The binder covers a largely hydrophobic surface of a VOC family protein from Bacteroidota: an exposed strand near the N-terminus, a sheet face rich in aromatic residues, and a small patch on a helix. Every structure here is computed, and each gain or loss of binding is a prediction rather than a measurement.

Target sequence: MTDSSTFIYSTVPVIATHNIEKSLSYYSEILGFSVDFKYGDPLTYAGVKSGNAEIYFTLDPDMAQLFQKEECNPEIFIWVVDAGHLFNIHAANGAEIIEPVSDRPWGARQYVVREINGYHLKFAQAL

Starting minibinder, 78 residues: RPFRLYYVVRTRDGRFYLVVITVFPPDEDGIRTIIIAVYPADSLEEAIESMAREKGEPEKIIVIRYNVDTGEVRVEIQ

Predicted complex (target, then binder):
């Protein structure tokens, strides 16, 4: 392969959760993602998407408990088309905003949400 | 206590990889170890199941050792 920029198709973060159904409901109702797939009975894996952004969930109570304590906050970075508009939607829907939307010196408009499992989602628009 | 981060990587040829990153707290010498293990999978379902079972041999392991006191970094690829 001579063109490394086209080799990787996608990278999808996987969120550890106590409760996949509750995570799916939060991501659809509060954050506006669509449920893409569910696996297992009872559910052990699932995925959501919004445009080209994908996030998966795995049932992992021990790791989920660790991230709920705010001592360890993995961050997931998501490029968006209009960060100001999306910020207003997420805030109005009741998302927990831990960094309000602002313009950064490196040319990004961004904000940070703490999602239901304790992960930080950074939404950013290239300016 | 160490923690793990999980990522599913999909390549353009349709292959999947599970990337497991284990982050250790600094030891008594101030060395933080980060282990990145890459497991190939034939499907999304296989990648997800490998995560739950931690089975198989990784195709690649990257060990990063960071001295929190001096800033020195060592990287070993296996």
């Amino acid at each position: 392969m001579t063109d490394s920029s086209t080799f990787i198709y996608s990278t999808v973060p996987v969120i550890a959760t106590h409760n996949i159904e509750k995570s799916l409901s939060y991501y659809s109702e509060i954050l506006g993602f669509s449920v893409d797939f569910k696996y297992g009975d009872p559910l052990t894996y699932a995925g959501v998407k919004s445009g080209n952004a994908e996030i998966y969930f795995t049932l992992d109570p021990d790791m989920a408990q660790l991230f709920q304590k705010e001592e360890c906050n993995p961050e997931i970075f998501i490029w968006v088309v209009d960060a100001g508009h999306l910020f207003n939607i997420h805030a109005a829907n009741g998302a927990e905003i831990i960094e309000p939307v602002s313009d950064r010196p490196w040319g990004a408009r961004q904000y940070v949400v703490r999602e239901i499992n304790g992960y930080h989602l950074k939404f950013a628009q290239a300016l | 206590r160490p923690f793990r981060l999980y990522y599913v990587v999909r390549t353009r040829d349709g292959r999947f990889y599970l990337v497991v990153i284990t982050v250790f707290p600094p030891d008594e010498d101030g060395i933080r170890t980060i282990i990145i293990a890459v497991y190939p999978a034939d499907s999304l379902e296989e990648a997800i199941e490998s995560m739950a079972r931690e089975k198989g041999e990784p195709e690649k392991i990257i060990v990063i050792r960071y001295n929190v006191d001096t800033g020195e970094v060592r990287v070993e690829i296996q």

The binder's first strand and the following loop pair with the target through backbone hydrogen bonds, from target Phe7 to Val14. The binder's first helix lays Leu44, Ile48 and Met51 against the sheet face. This design is the initial running best.

## Mutant 1: Phe3Glu/Glu45Arg

Phe3Glu/Glu45Arg greatly reduces predicted binding. Binder Phe3 ordinarily rests against target Leu66, Phe67 and Cys72, and binder Glu45 against target Tyr39. The mutant cannot be placed reliably. A carboxylate probably suits the greasy patch poorly, though either change could be responsible.

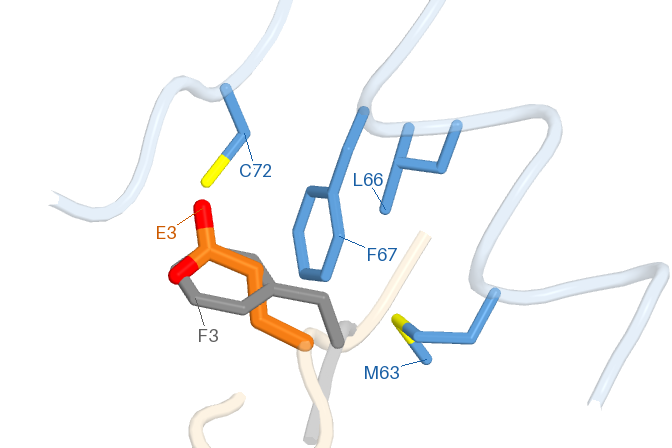
Phe3Glu, with the old side chain gray, the new one orange, and target Met63, Leu66, Phe67 and Cys72 blue. In every panel, a dashed line is a polar contact in that particular model; some don't hold up in repeat predictions, and the text doesn't count them.

## Mutant 2: Arg4Gln/Val9Ser

With Arg4Gln/Val9Ser, predicted binding is reduced. Binder Arg4 only grazes the target, whereas Val9 lies against target Ile8 and Thr11. No dependable complex emerges, but serine plausibly gives up both valine's nonpolar contact and its preference for strands.

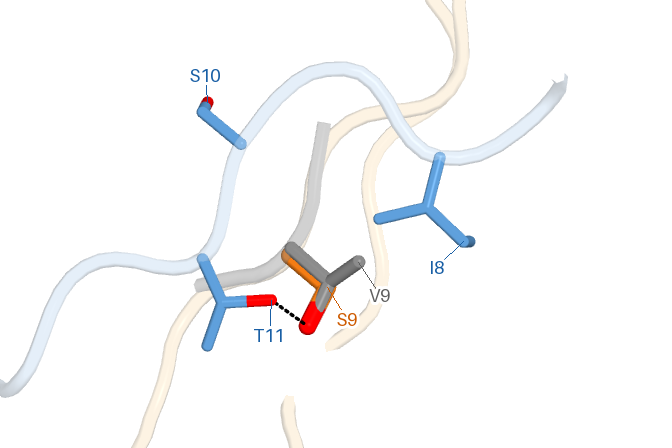
Val9Ser beside target Ile8, Ser10 and Thr11.

## Mutant 3: Val8Ser/Val9Ile

Predicted binding is reduced by Val8Ser/Val9Ile. Binder Ser8 keeps the backbone bond to target Val12 and still touches Tyr56, but a hydroxyl may be a poorer partner for that ring. Binder Ile9, despite its extra carbon, loses target Ile8 and retains only Thr11.

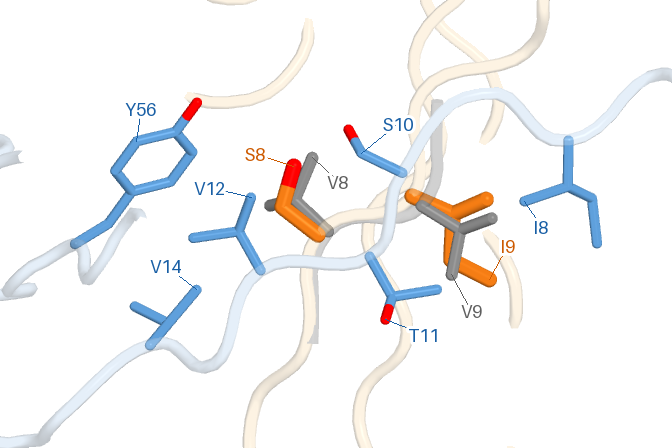
Val8Ser/Val9Ile with target Ile8, Thr11, Val12 and Tyr56.

## Mutant 4: Arg4Thr/Arg10Asn

Arg4Thr/Arg10Asn sharply reduces predicted binding. Binder Arg10 normally pairs with the backbone of target Tyr9 and Ser10, leans on Tyr9 and hydrogen-bonds to Tyr56. Asparagine may be too short to do the same, although without a trustworthy model of the complex this is conjecture, and Thr4 may contribute.

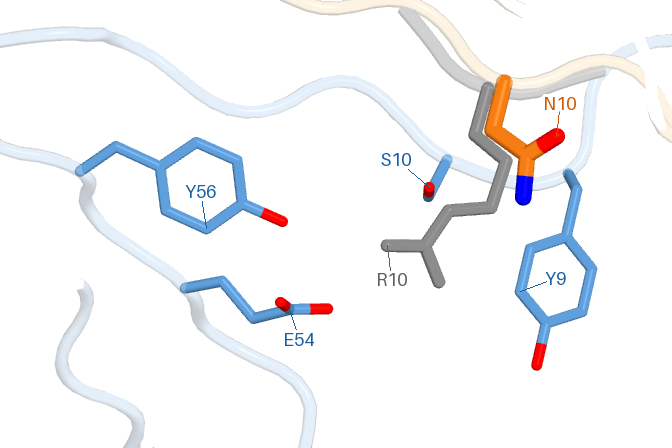
Arg10Asn near target Tyr9, Ser10, Glu54 and Tyr56.

## Mutant 5: Ile48Phe/Lys60Ala

With Ile48Phe/Lys60Ala, predicted binding is greatly improved. Binder Ile48 touches target Phe37 and Tyr45; phenylalanine keeps both and also reaches Tyr56 and Thr58. Binder position 60 has no lasting target contact before or after, so the likelier cause is a broad ring filling an aromatic hollow. Both changes enter the running best.

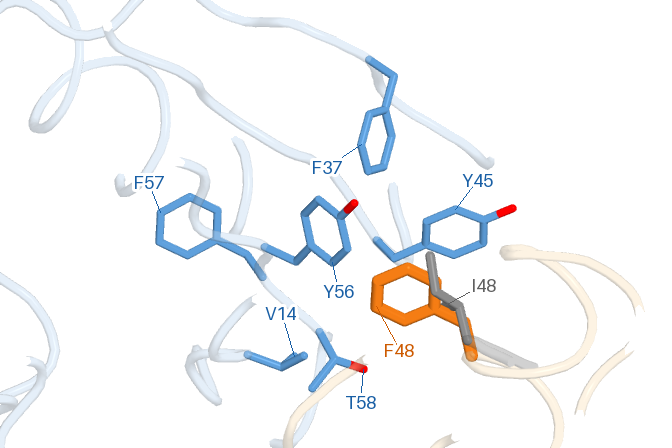
Ile48Phe among target Phe37, Tyr45, Tyr56 and Thr58.

## Mutant 6: Tyr7Phe/Val8Phe

Tyr7Phe/Val8Phe brings a large reduction in predicted binding. Binder Tyr7 sits against target Thr11 and Pro13, while its replacement merely skims the strand. Binder Phe8 keeps valine's contacts, but its bulk may crowd the neighbouring helix: binder Phe48 loses target Thr58, and binder Met51 loses target Val14.

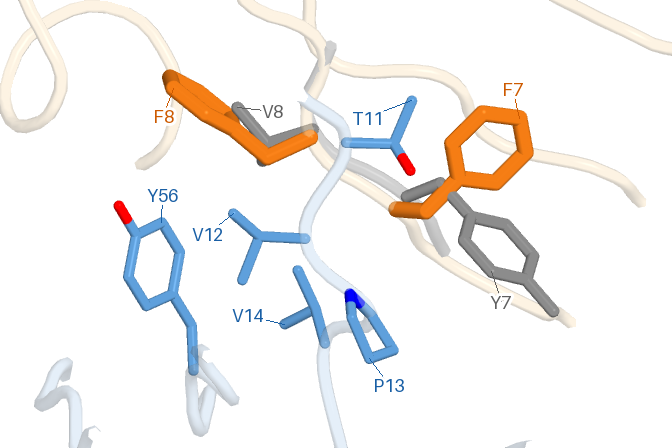
Tyr7Phe/Val8Phe by target Thr11, Val12, Pro13 and Tyr56.

## Mutant 7: Val8Gly/Leu44Phe

Predicted binding is much reduced with Val8Gly/Leu44Phe. Binder Gly8 preserves the backbone bond but has no side chain to offer target Tyr56, and probably loosens the strand. Binder Phe44 trades target Phe37 for Val12, and binder Phe48 also loses target Phe37.

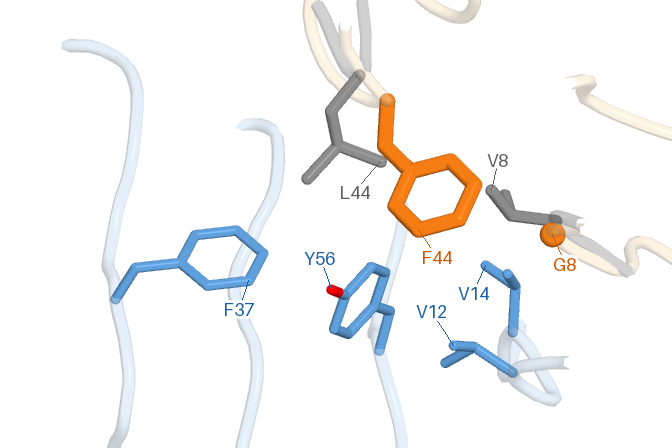
Val8Gly/Leu44Phe with target Val12, Val14, Phe37 and Tyr56.

## Mutant 8: Leu5His/Phe48Leu

Leu5His/Phe48Leu strongly reduces predicted binding. Binder His5 still meets target Pro74, though with a more polar surface. Binder Leu48 stays among the aromatics and gains target Val14 but loses Thr58, suggesting a poorer fit than the flat ring. Binder Arg4 and Tyr6 also lose their polar links to target Asp60.

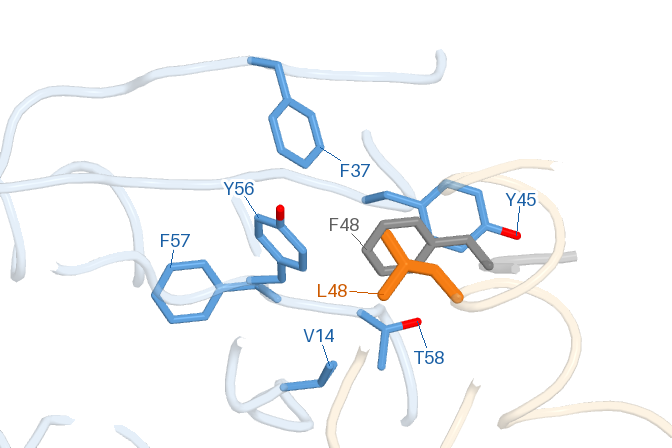
Phe48Leu amid target Val14, Phe37, Tyr45, Tyr56 and Thr58.

## Mutant 9: Phe3Ser/Glu45Asp

After Phe3Ser/Glu45Asp, predicted binding is reduced. Binder Phe3 covers target Leu66 and Phe67, while serine reaches only Phe67. The hydrogen bond from binder position 45 moves from target Tyr39 to Tyr45. Together with mutant 1, this suggests that the helical patch prefers a large nonpolar partner.

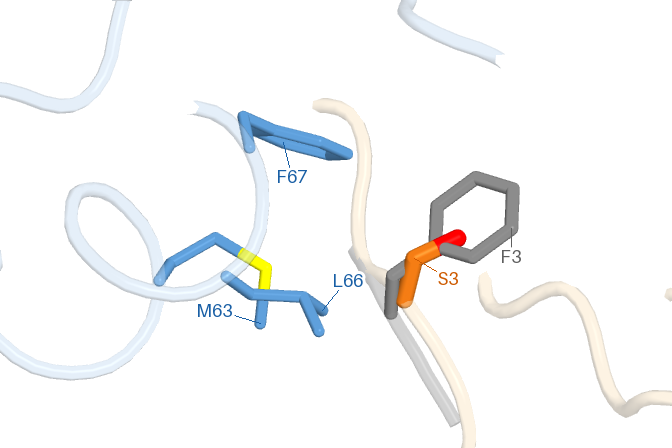
Phe3Ser facing target Met63, Leu66 and Phe67.

## Mutant 10: Tyr6Phe/Met51Arg

Tyr6Phe/Met51Arg reduces predicted binding. Removing the hydroxyl of binder Tyr6 removes its hydrogen bond to target Asp60. Binder Arg51 forms a salt bridge to that aspartate but abandons methionine's contacts with target Val14 and Thr58, and binder Arg4 loses its own bridge. The new ion pair apparently cannot repay these losses.

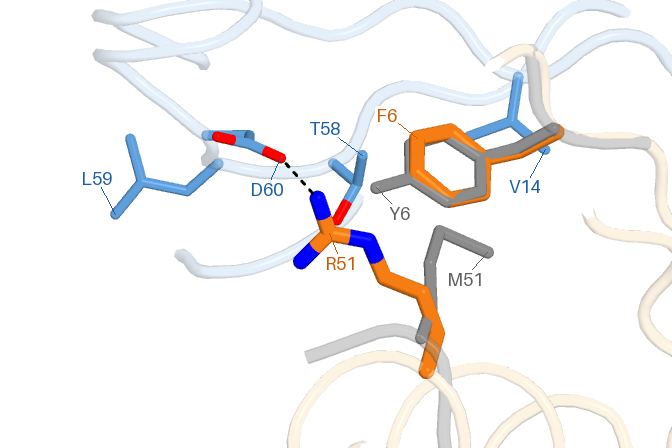
Tyr6Phe/Met51Arg near target Val14, Thr58 and Asp60.

## Mutant 11: Glu45Ala/Ala60Leu

Predicted binding is essentially unchanged by Glu45Ala/Ala60Leu. Binder Ala45 cannot make glutamate's hydrogen bond to target Tyr39, and binder position 60 still has no persistent contact. That bond seems to be worth little, perhaps because water competes for it. Neither change is kept.

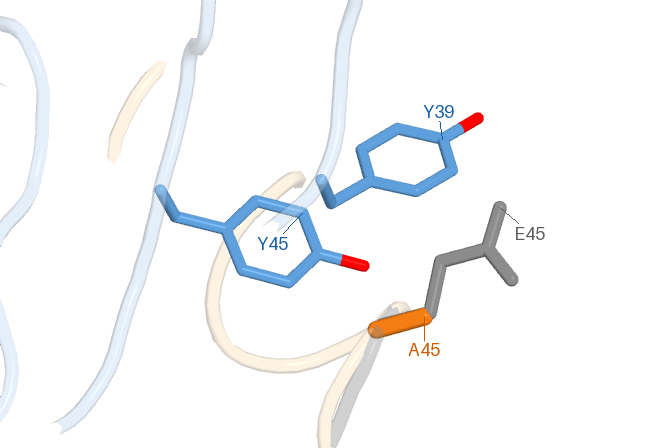
Glu45Ala beside target Tyr39 and Tyr45.

## Mutant 12: Leu5Phe/Met51Val

Leu5Phe/Met51Val leaves predicted binding reduced. Binder Phe5 adds target Phe67 to the existing contact with Pro74. Binder Val51, however, loses target Val14 and hardly reaches Thr58, so valine may simply be too short.

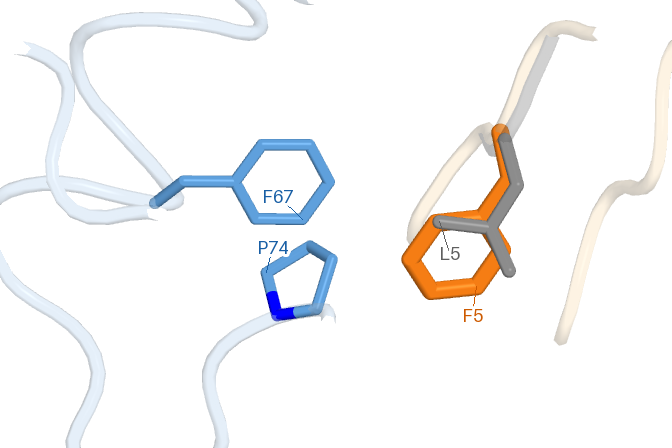
Leu5Phe with target Phe67 and Pro74.

## Mutant 13: Arg12Ile/Leu44Gln

With Arg12Ile/Leu44Gln, predicted binding is reduced. Binder Ile12 retains arginine's contacts with target Phe7 and Tyr9. Binder Gln44 stays against target Phe37 and Tyr56 and even hydrogen-bonds to the latter, but stripping water from an amide between aromatic rings may cost more than the bond returns.

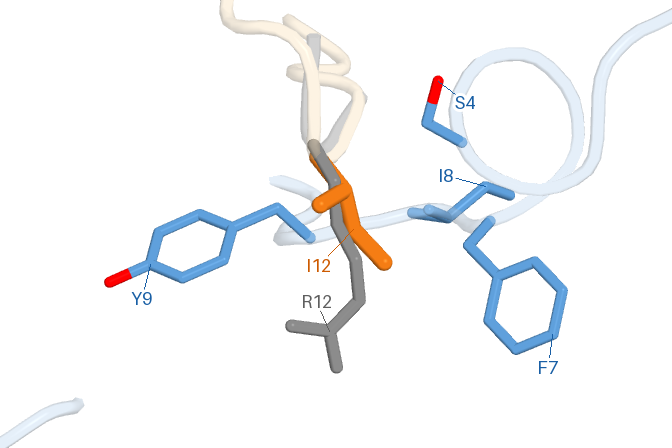
Arg12Ile near target Phe7, Ile8 and Tyr9.

## Mutant 14: Tyr7Phe/Leu44Phe

A reduction in predicted binding follows Tyr7Phe/Leu44Phe. Binder Phe7 again makes only glancing contact. Binder Phe44 spreads onto target Val14 and Tyr45, while binder Phe48 loses target Phe37 and Tyr56. The two helix rings appear to compete for one hollow.

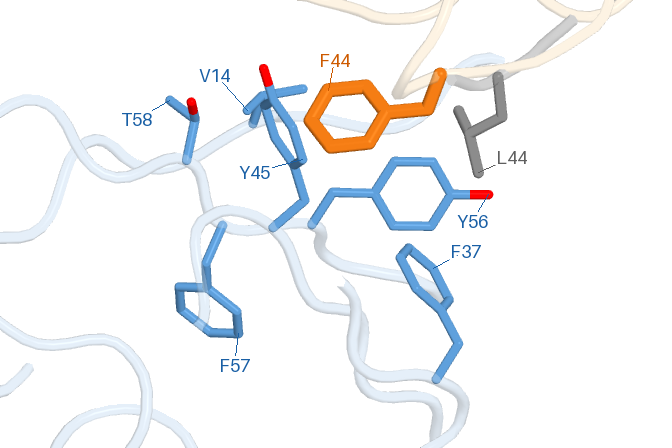
Leu44Phe among target Val14, Phe37, Tyr45 and Tyr56.

## Mutant 15: Glu45Arg/Phe48Tyr

Glu45Arg/Phe48Tyr reduces predicted binding. Binder Arg45 maintains the hydrogen bond to target Tyr39 and lies along Tyr39 and Tyr45. Binder Tyr48 keeps only target Tyr45, losing Phe37, Tyr56 and Thr58, which suggests that the added hydroxyl stops the ring from seating.

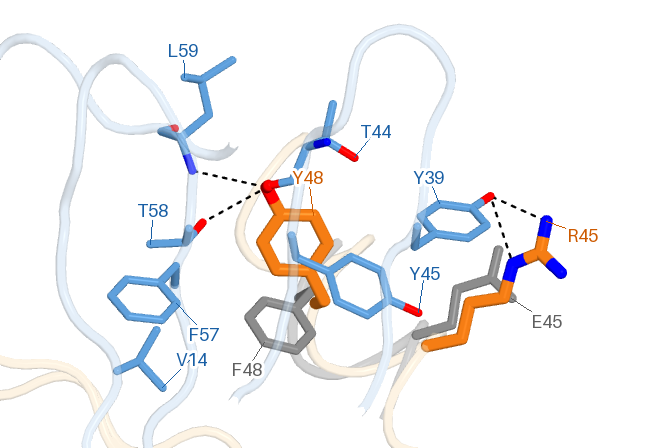
Glu45Arg/Phe48Tyr by target Tyr39, Tyr45 and Thr58.

## Mutant 16: Arg12Leu/Met51Ile

Predicted binding is improved by Arg12Leu/Met51Ile. Binder Leu12 keeps the backbone bond to target Phe7 and the contacts with Phe7 and Tyr9. Binder Ile51 holds target Thr58 but loses Val14. The contacts alone do not explain the gain; less flexible nonpolar side chains may be cheaper to fix in place. Both changes join the running best.

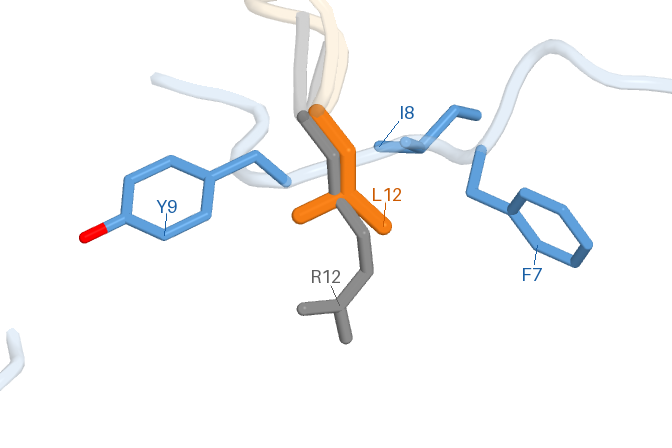
Arg12Leu beside target Phe7, Ile8 and Tyr9.

## Mutant 17: Arg10Lys/Phe48Asp

With Arg10Lys/Phe48Asp, predicted binding is reduced. Binder Lys10 no longer leans on target Tyr9 but gains a salt bridge to Glu54 and a hydrogen bond to Tyr56. Binder Asp48 hydrogen-bonds to target Thr58 yet loses Phe37 and Tyr56. Exchanging the ring for a charge probably outweighs the new polar bonds.

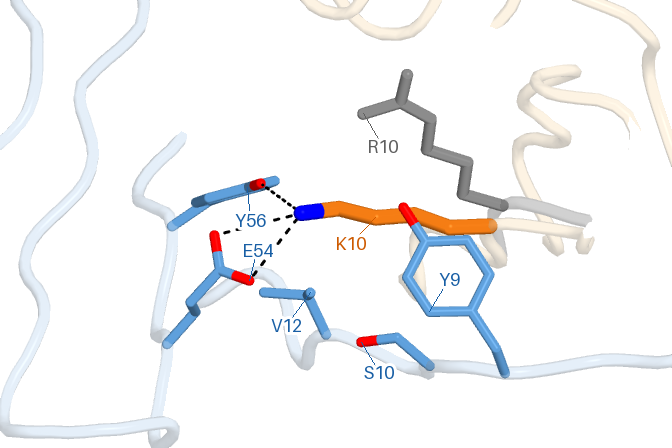
Arg10Lys with target Tyr9, Glu54 and Tyr56.

## The resulting design

The overall best is mutant 16, carrying Arg12Leu/Ile48Phe/Met51Ile/Lys60Ala, with predicted binding greatly improved over the start.

Its sequence: RPFRLYYVVRTLDGRFYLVVITVFPPDEDGIRTIIIAVYPADSLEEAFESIAREKGEPEAIIVIRYNVDTGEVRVEIQ

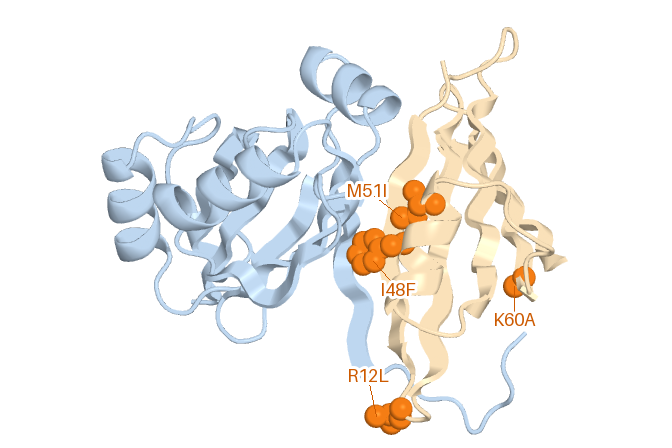
The final complex, with the target pale blue, the binder pale orange, and side chains that differ from the start as orange spheres.

## What this target wants

Because changes come in pairs, preferences at single positions are inferences. The predictions favor a binder strand paired with the target's backbone through binder positions 6, 8, 10 and 12. Along it they favor Phe3 over the helical patch, tyrosines at 6 and 7, compact valines at 8 and 9, a long arginine at 10 and leucine at 12.

On the binder helix, they favor phenylalanine at 48 in the hollow formed by target Phe37, Tyr45, Tyr56 and Thr58, flanked by medium aliphatic side chains, binder Leu44 and Ile51. Binder positions 45 and 60 appear tolerant.

They argue against polar residues at binder positions 3, 44 and 48, glycine, serine or a bulky ring at 8, a competing ring at 44, and a short or charged side chain at 51. On this surface, a new polar bond is not expected to make up for lost hydrophobic fit.